Target, a glutaredoxin domain-containing protein: MEVNVYSIPTCAWCEKLKTWMKKKKISFIEHDLTESDSARDEMIEKSHQMATPVTIVKFFEEKEEDGEIIKTLVKENVVVGFEEKKLEAALKEE

Starting binder, a nanobody numbered sequentially along its chain: EVQLVESGGGLVQAGGSLRLSCVASGIPLSDLFLAWYRQPPGNERDWVATITTDKQFYADSVKGRFTVSRDNAKNTLYLQMNSLEPEDTATYYCWDMFYGIWGQGTLVTVSS

Here is the predicted structure of the unmutated complex.
């Protein structure tokens, strides 16, 4: 499971979300939209809106082929805003 | 200090075209993260289009009819609206995410 948080530095709800994740001991990767064009593109492509925070939770399946580990994306959940029930559901989906 | 000013709205018949402009002042357009929104009468503001460095994104309801673009030399964001429908009647706003700034809006009325 990979947790990606899309934010800007001045976003109060983004800080509340990050505090909530730390309290729940959820590891996440922070993407600052002010610093990354690819983060902006990804956020809009996946959320279909201009909002922060956006959380994208990715689930992978690992298989071994020819002695190598192959990691395949099998599920992706997108949560717009700090919606505690939606975030909890997104993190539990296998 | 940072301001966004929309223009180009008006009354147009269904099937017609308009081009909206959003002029930024106080900061280069390239330092903003801009979108077009619209608010139909009696409704909430809806996202319409966003431009990033190399890509344009559109709401499904306007895809293929509207084109967002920018001219950094004029510090201006554009929205070209073609094949207008009465449902496109709204006040159109530009908005910047980084500073949280809205323009005053420009009214577009599409008559059948």

The site comprised a helical stretch of the target, carrying acidic D37, D41 and E45 beside R40, M43 and I44, and neighbouring loops. Binder F33, A35, T50, W95 and M97 surrounded target M50, while binder W47 lay against target I44 and H48. The binder's CDR2 faced the helix, and its F98 reached target I8, L33, T34 and R40.

All structures and effects on binding were computed, not measured. Each mutant was made from, and compared with, the best design so far, called the parent.

The predicted outcome of T50L, T52K, F57R and F98Q for engagement of the target was a large loss. In the parent, T50 and F57 covered target I44, binder T52 hydrogen-bonded to target D41, and F98 rested on target I8 and L33. The mutant could not be placed reliably. Exchanging aromatic rings for polar side chains may have cost hydrophobic packing, but no single replacement could be blamed.

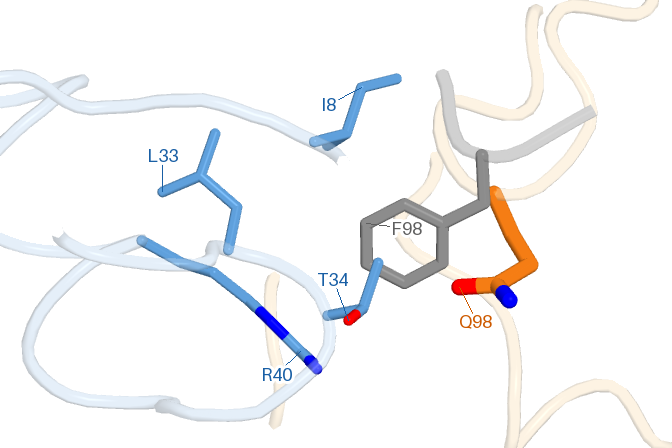
F98Q overlaid on the parent's pose, with the old side chain in gray, the new one in orange and target I8, L33, T34 and R40 in blue. Each close-up shows one of several predicted models, with close polar atoms joined by dashes; a bond that most other predictions lack is treated as absent in the text.

With F57M alone, predicted binding went down relative to the parent. The CDR2 phenylalanine had spanned target D41, I44 and E45, whereas methionine reached only I44 and E45. A flat ring probably covered this helical face better than a flexible chain.

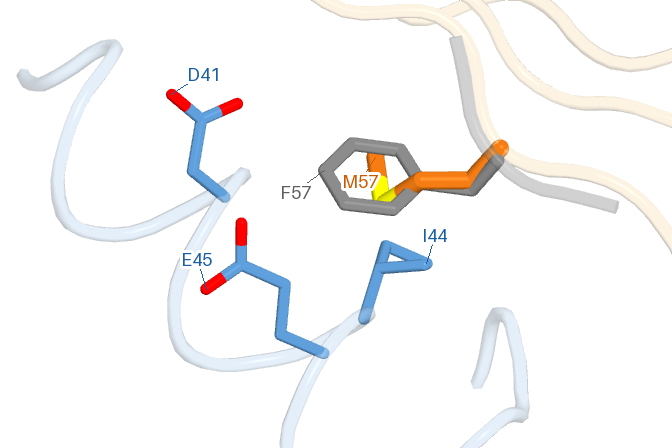
F57M beside target D41, I44 and E45.

The mutant carrying L34Y, T53I, K55R and F98W was predicted to bind far more weakly than the parent. No dependable bound arrangement emerged. Isoleucine lacked the hydroxyl that binder T53 could offer its hydrogen-bond partner, target D37, and tryptophan may have crowded the F98 site. Binder L34 had only grazed target M50, so tyrosine there might instead have disturbed the nanobody's fold. K55R preserved the positive charge facing target E45.

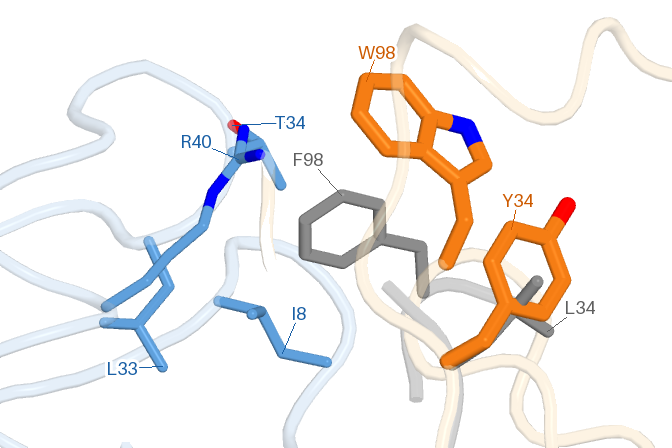
F98W and L34Y overlaid on the parent's pose, with target I8, L33, T34 and R40.

F57I rendered the binder less potent in predicted binding. Isoleucine still touched target I44 but gave up D41 and E45. Together with F57M, this suggested that hydrophobicity alone was insufficient at position 57 and that the breadth of a ring mattered.

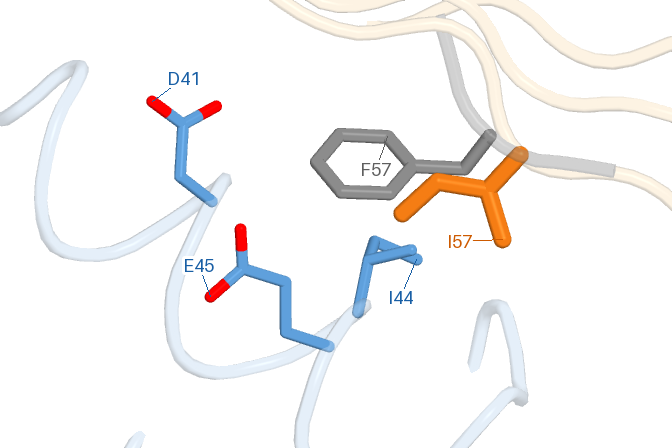
F57I beside target D41, I44 and E45.

For F33Y, T52Q, T53R and F98S, the computed outcome was a large loss of engagement. Binder F33, in CDR1, had sat among target R40, M43, I44 and M50, where an added hydroxyl might be hard to bury, and serine could hardly fill the space left by F98. The threonines that hydrogen-bonded to target D41 and D37 changed too. The mutant's placement was uncertain, leaving these explanations tentative.

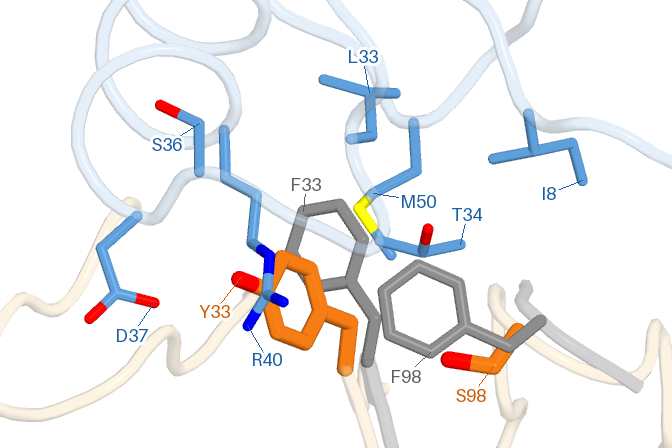
F33Y and F98S overlaid on the parent's pose, near target I8, L33, T34, R40 and M50.

With T52N, T53R, K55R and F57Y, all in CDR2, predicted binding went up, and this mutant became the parent. Binder N52 kept the hydrogen bond to target D41, added one to the backbone of D37 and leaned on R40. Binder R53 replaced a hydrogen bond to target D37 with a salt bridge, and R55 retained the bridge to target E45. Binder Y57 preserved the ring's packing while hydrogen-bonding to target D41 and E45, and framework W47 gained contact with target Q49. Donors and positive charges appeared to suit the acidic helix, although their separate contributions were not resolved.

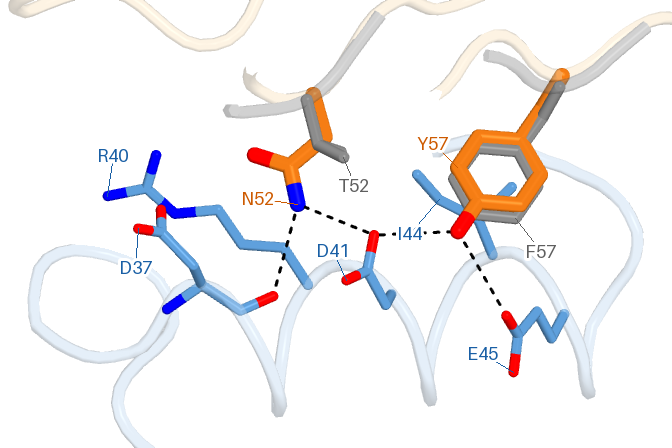
F57Y and T52N with target D37, R40, D41, I44 and E45.

Against this parent, the F33W, L34I, A35P and Y57K mutant was expected to bind far more weakly. Its position on the target was poorly defined. Lysine removed the ring and hydroxyl of binder Y57. Near target M50, tryptophan may have been too bulky for the F33 site, and proline may have distorted the strand carrying binder L34 and A35.

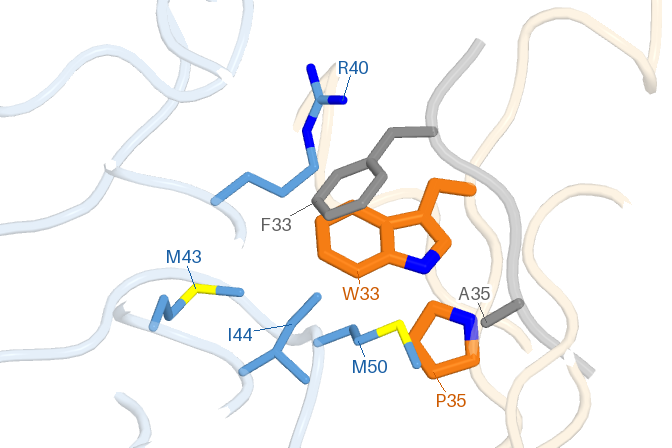
F33W and A35P with target R40, M43, I44 and M50.

M97L, in CDR3, made the binder more potent in predicted binding and was carried forward. Methionine had touched target I8, L33, M43, M50, A51 and T52, of which leucine kept only M50, A51 and T52. However, binder Y37 now met target M50, and binder W95 exchanged packing on that residue for a hydrogen bond to its backbone. The shorter, branched side chain may have let the target loop settle more favourably against the nanobody.

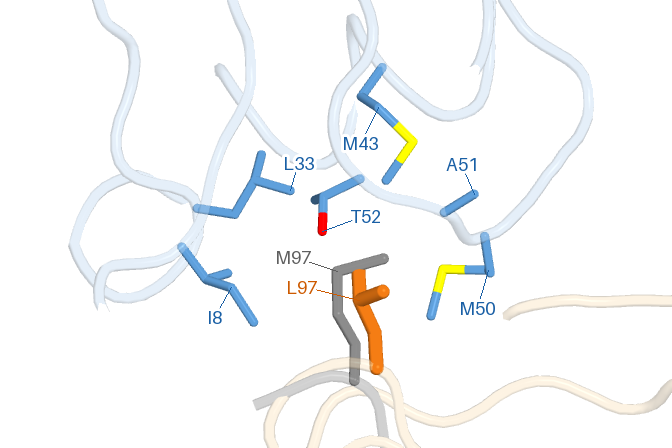
M97L among target I8, L33, M43, M50, A51 and T52.

The modelled outcome of F33L, T50R, N52D and W95Y was a large loss of engagement. No trustworthy complex was obtained. Binder F33, T50 and W95 had all contacted target M50, and arginine would have brought a long, charged side chain into this largely nonpolar patch. Aspartate would have replaced the donor of binder N52 with a negative charge beside target D37 and D41. Any of these changes could have contributed.

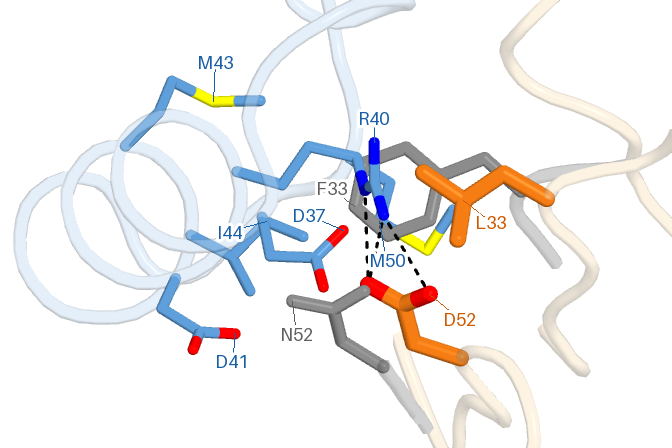
F33L and N52D with target D37, R40, D41, M43, I44 and M50.

With L97K, predicted binding fell below that of the parent. Lysine reached target I8 and hydrogen-bonded to target T52, but lost A51. The Y37 contact and W95 hydrogen bond to target M50, which had arrived with leucine, disappeared, as did packing between binder F33 and target M43. The new polar contact apparently did not repay this rearrangement or the cost of partly burying a charge.

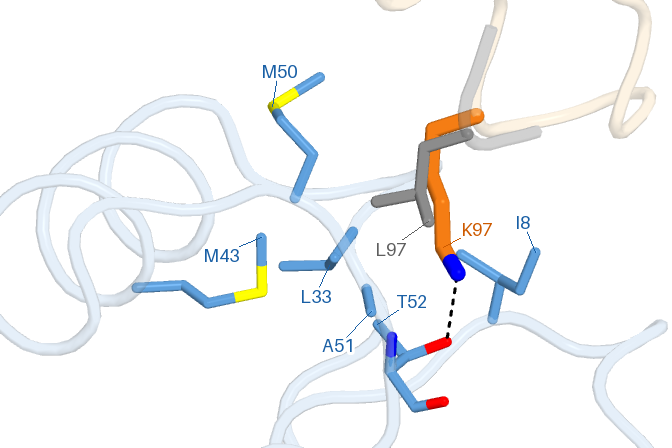
L97K among target I8, L33, M43, M50, A51 and T52.

The T50V, Y57W, L97Y and F98S mutant was predicted to bind much more weakly than the parent. Its contacts could not be assigned with confidence. Tryptophan lacked the hydroxyl that binder Y57 presented to target D41 and E45, and valine removed a hydroxyl near target I44 and M50. In CDR3, tyrosine may have crowded the target's M50 loop while serine left I8 and L33 uncovered.

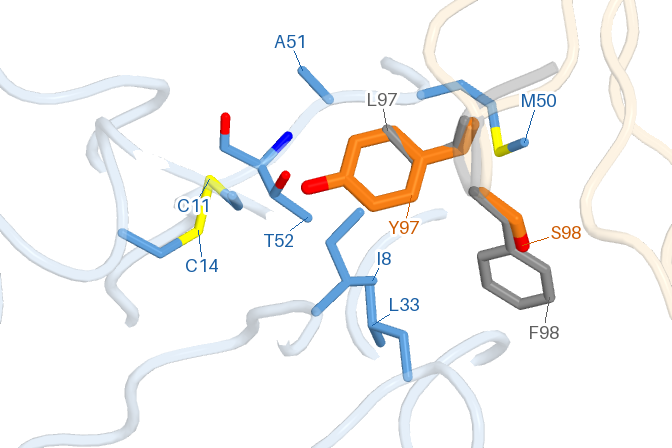
L97Y and F98S overlaid on the parent's pose, near target I8, L33, M50, A51 and T52.

F33A, R55K, L97I and F98I rendered the binder far less potent in computed binding. Binder A33 retained only target R40, losing M43, I44 and M50, and binder I98 retained only target T34. Binder I97 picked up target I8 and L33, but W95 lost its hydrogen bond to the target backbone. Binder K55 paired with target E45, whereas R55 in this parent paired with D41. New polar contacts from binder N52 and R53 seemed unable to offset the missing aromatic packing.

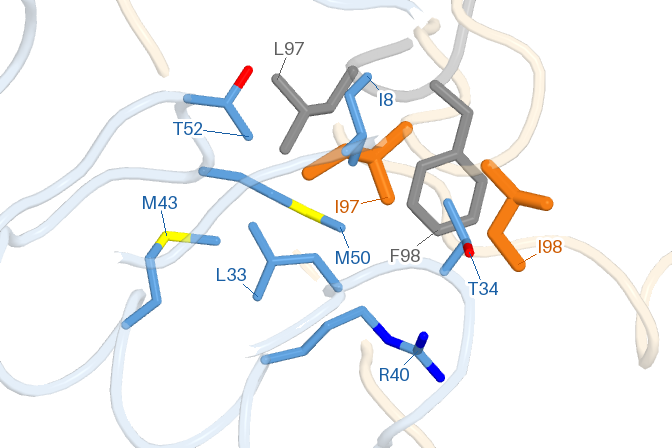
L97I and F98I with target I8, L33, T34, R40, M43, M50 and T52.

For F33M, A35E, T50Y and Y57W, the predicted result was a large loss of engagement. The mutant found no well-defined position. Small binder residues A35 and T50 had lain against target M50, so a carboxylate and a bulky ring probably fitted poorly there. The loss of the binder's F33 ring and Y57 hydroxyl may have added to the effect.

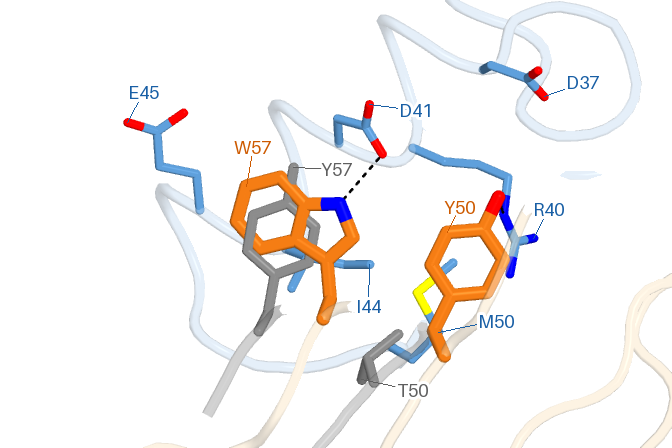
Y57W and T50Y with target D37, R40, D41, I44, E45 and M50.

With D31R, in CDR1, predicted binding rose, and the mutant became the parent. Neither aspartate nor arginine made a steady contact with the target, so contacts did not explain the gain. Longer-range attraction to the acidic helix was one possibility.

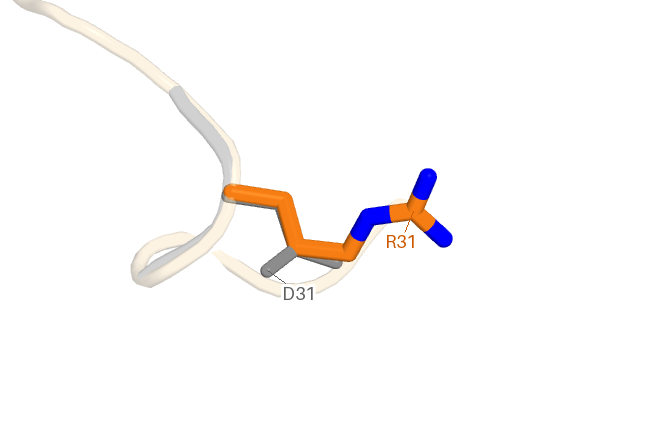
D31R, with no target residue close enough to be drawn.

The G100Q mutant and the parent were predicted to bind about equally. Glycine at this CDR3 position had no lasting contact, whereas glutamine touched target I8. The added contact brought no evident benefit, and glycine was retained.

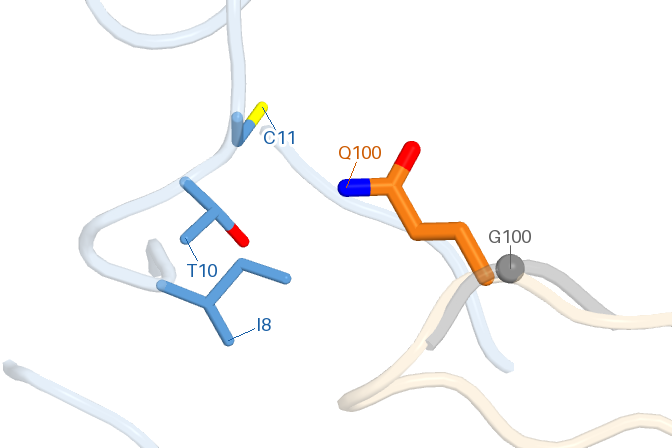
G100Q near target I8, T10 and C11.

S30T left the binder neither clearly more nor less potent in predicted binding. Neither side chain at this CDR1 position engaged the target consistently, in keeping with a conservative change outside the interface. Serine was retained.

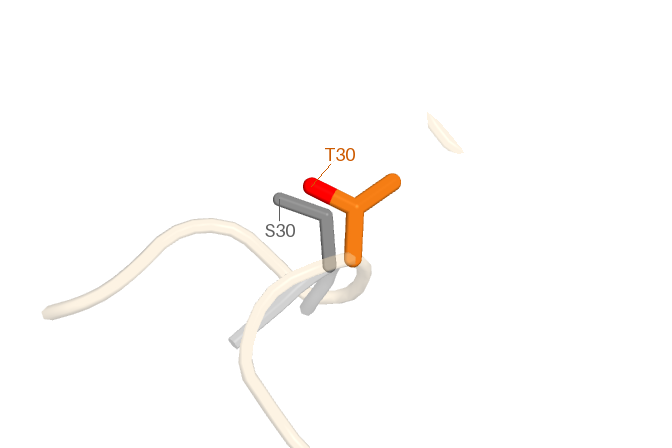
S30T, with no target residue near enough to be shown.

The best design carried D31R, T52N, T53R, K55R, F57Y and M97L. It had a confidently modelled interface and was predicted to bind far better than the starting nanobody.

Final binder: EVQLVESGGGLVQAGGSLRLSCVASGIPLSRLFLAWYRQPPGNERDWVATINRDRQYYADSVKGRFTVSRDNAKNTLYLQMNSLEPEDTATYYCWDLFYGIWGQGTLVTVSS

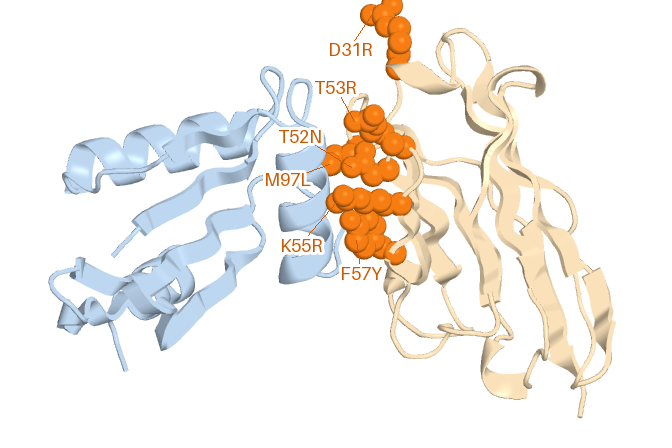
The final complex, with the target in pale blue, the binder in pale orange and side chains that differ from the start as orange spheres.

Overall, the predictions favoured a hydrophobic centre bordered by polar partners for the acidic helix. Binder F33 covered target M43, I44 and M50, and binder F98 covered target I8 and L33, although both were varied only in combination with other positions. Around target M50, the preferred binder had small A35 and T50, a compact, nonpolar L97, and Y37 and W95 hydrogen-bonding to the target backbone, with W47 nearby on target I44. Facing target D37, D41 and E45, it had a donor at position 52, positive charges at 53 and 55, and a tyrosine ring at 57. Arginine was also preferred to aspartate at binder position 31, despite lacking steady contact. The predictions disfavoured methionine or isoleucine at 57, lysine at 97, and combinations that removed the F33 or F98 rings or brought bulk or charge against target M50.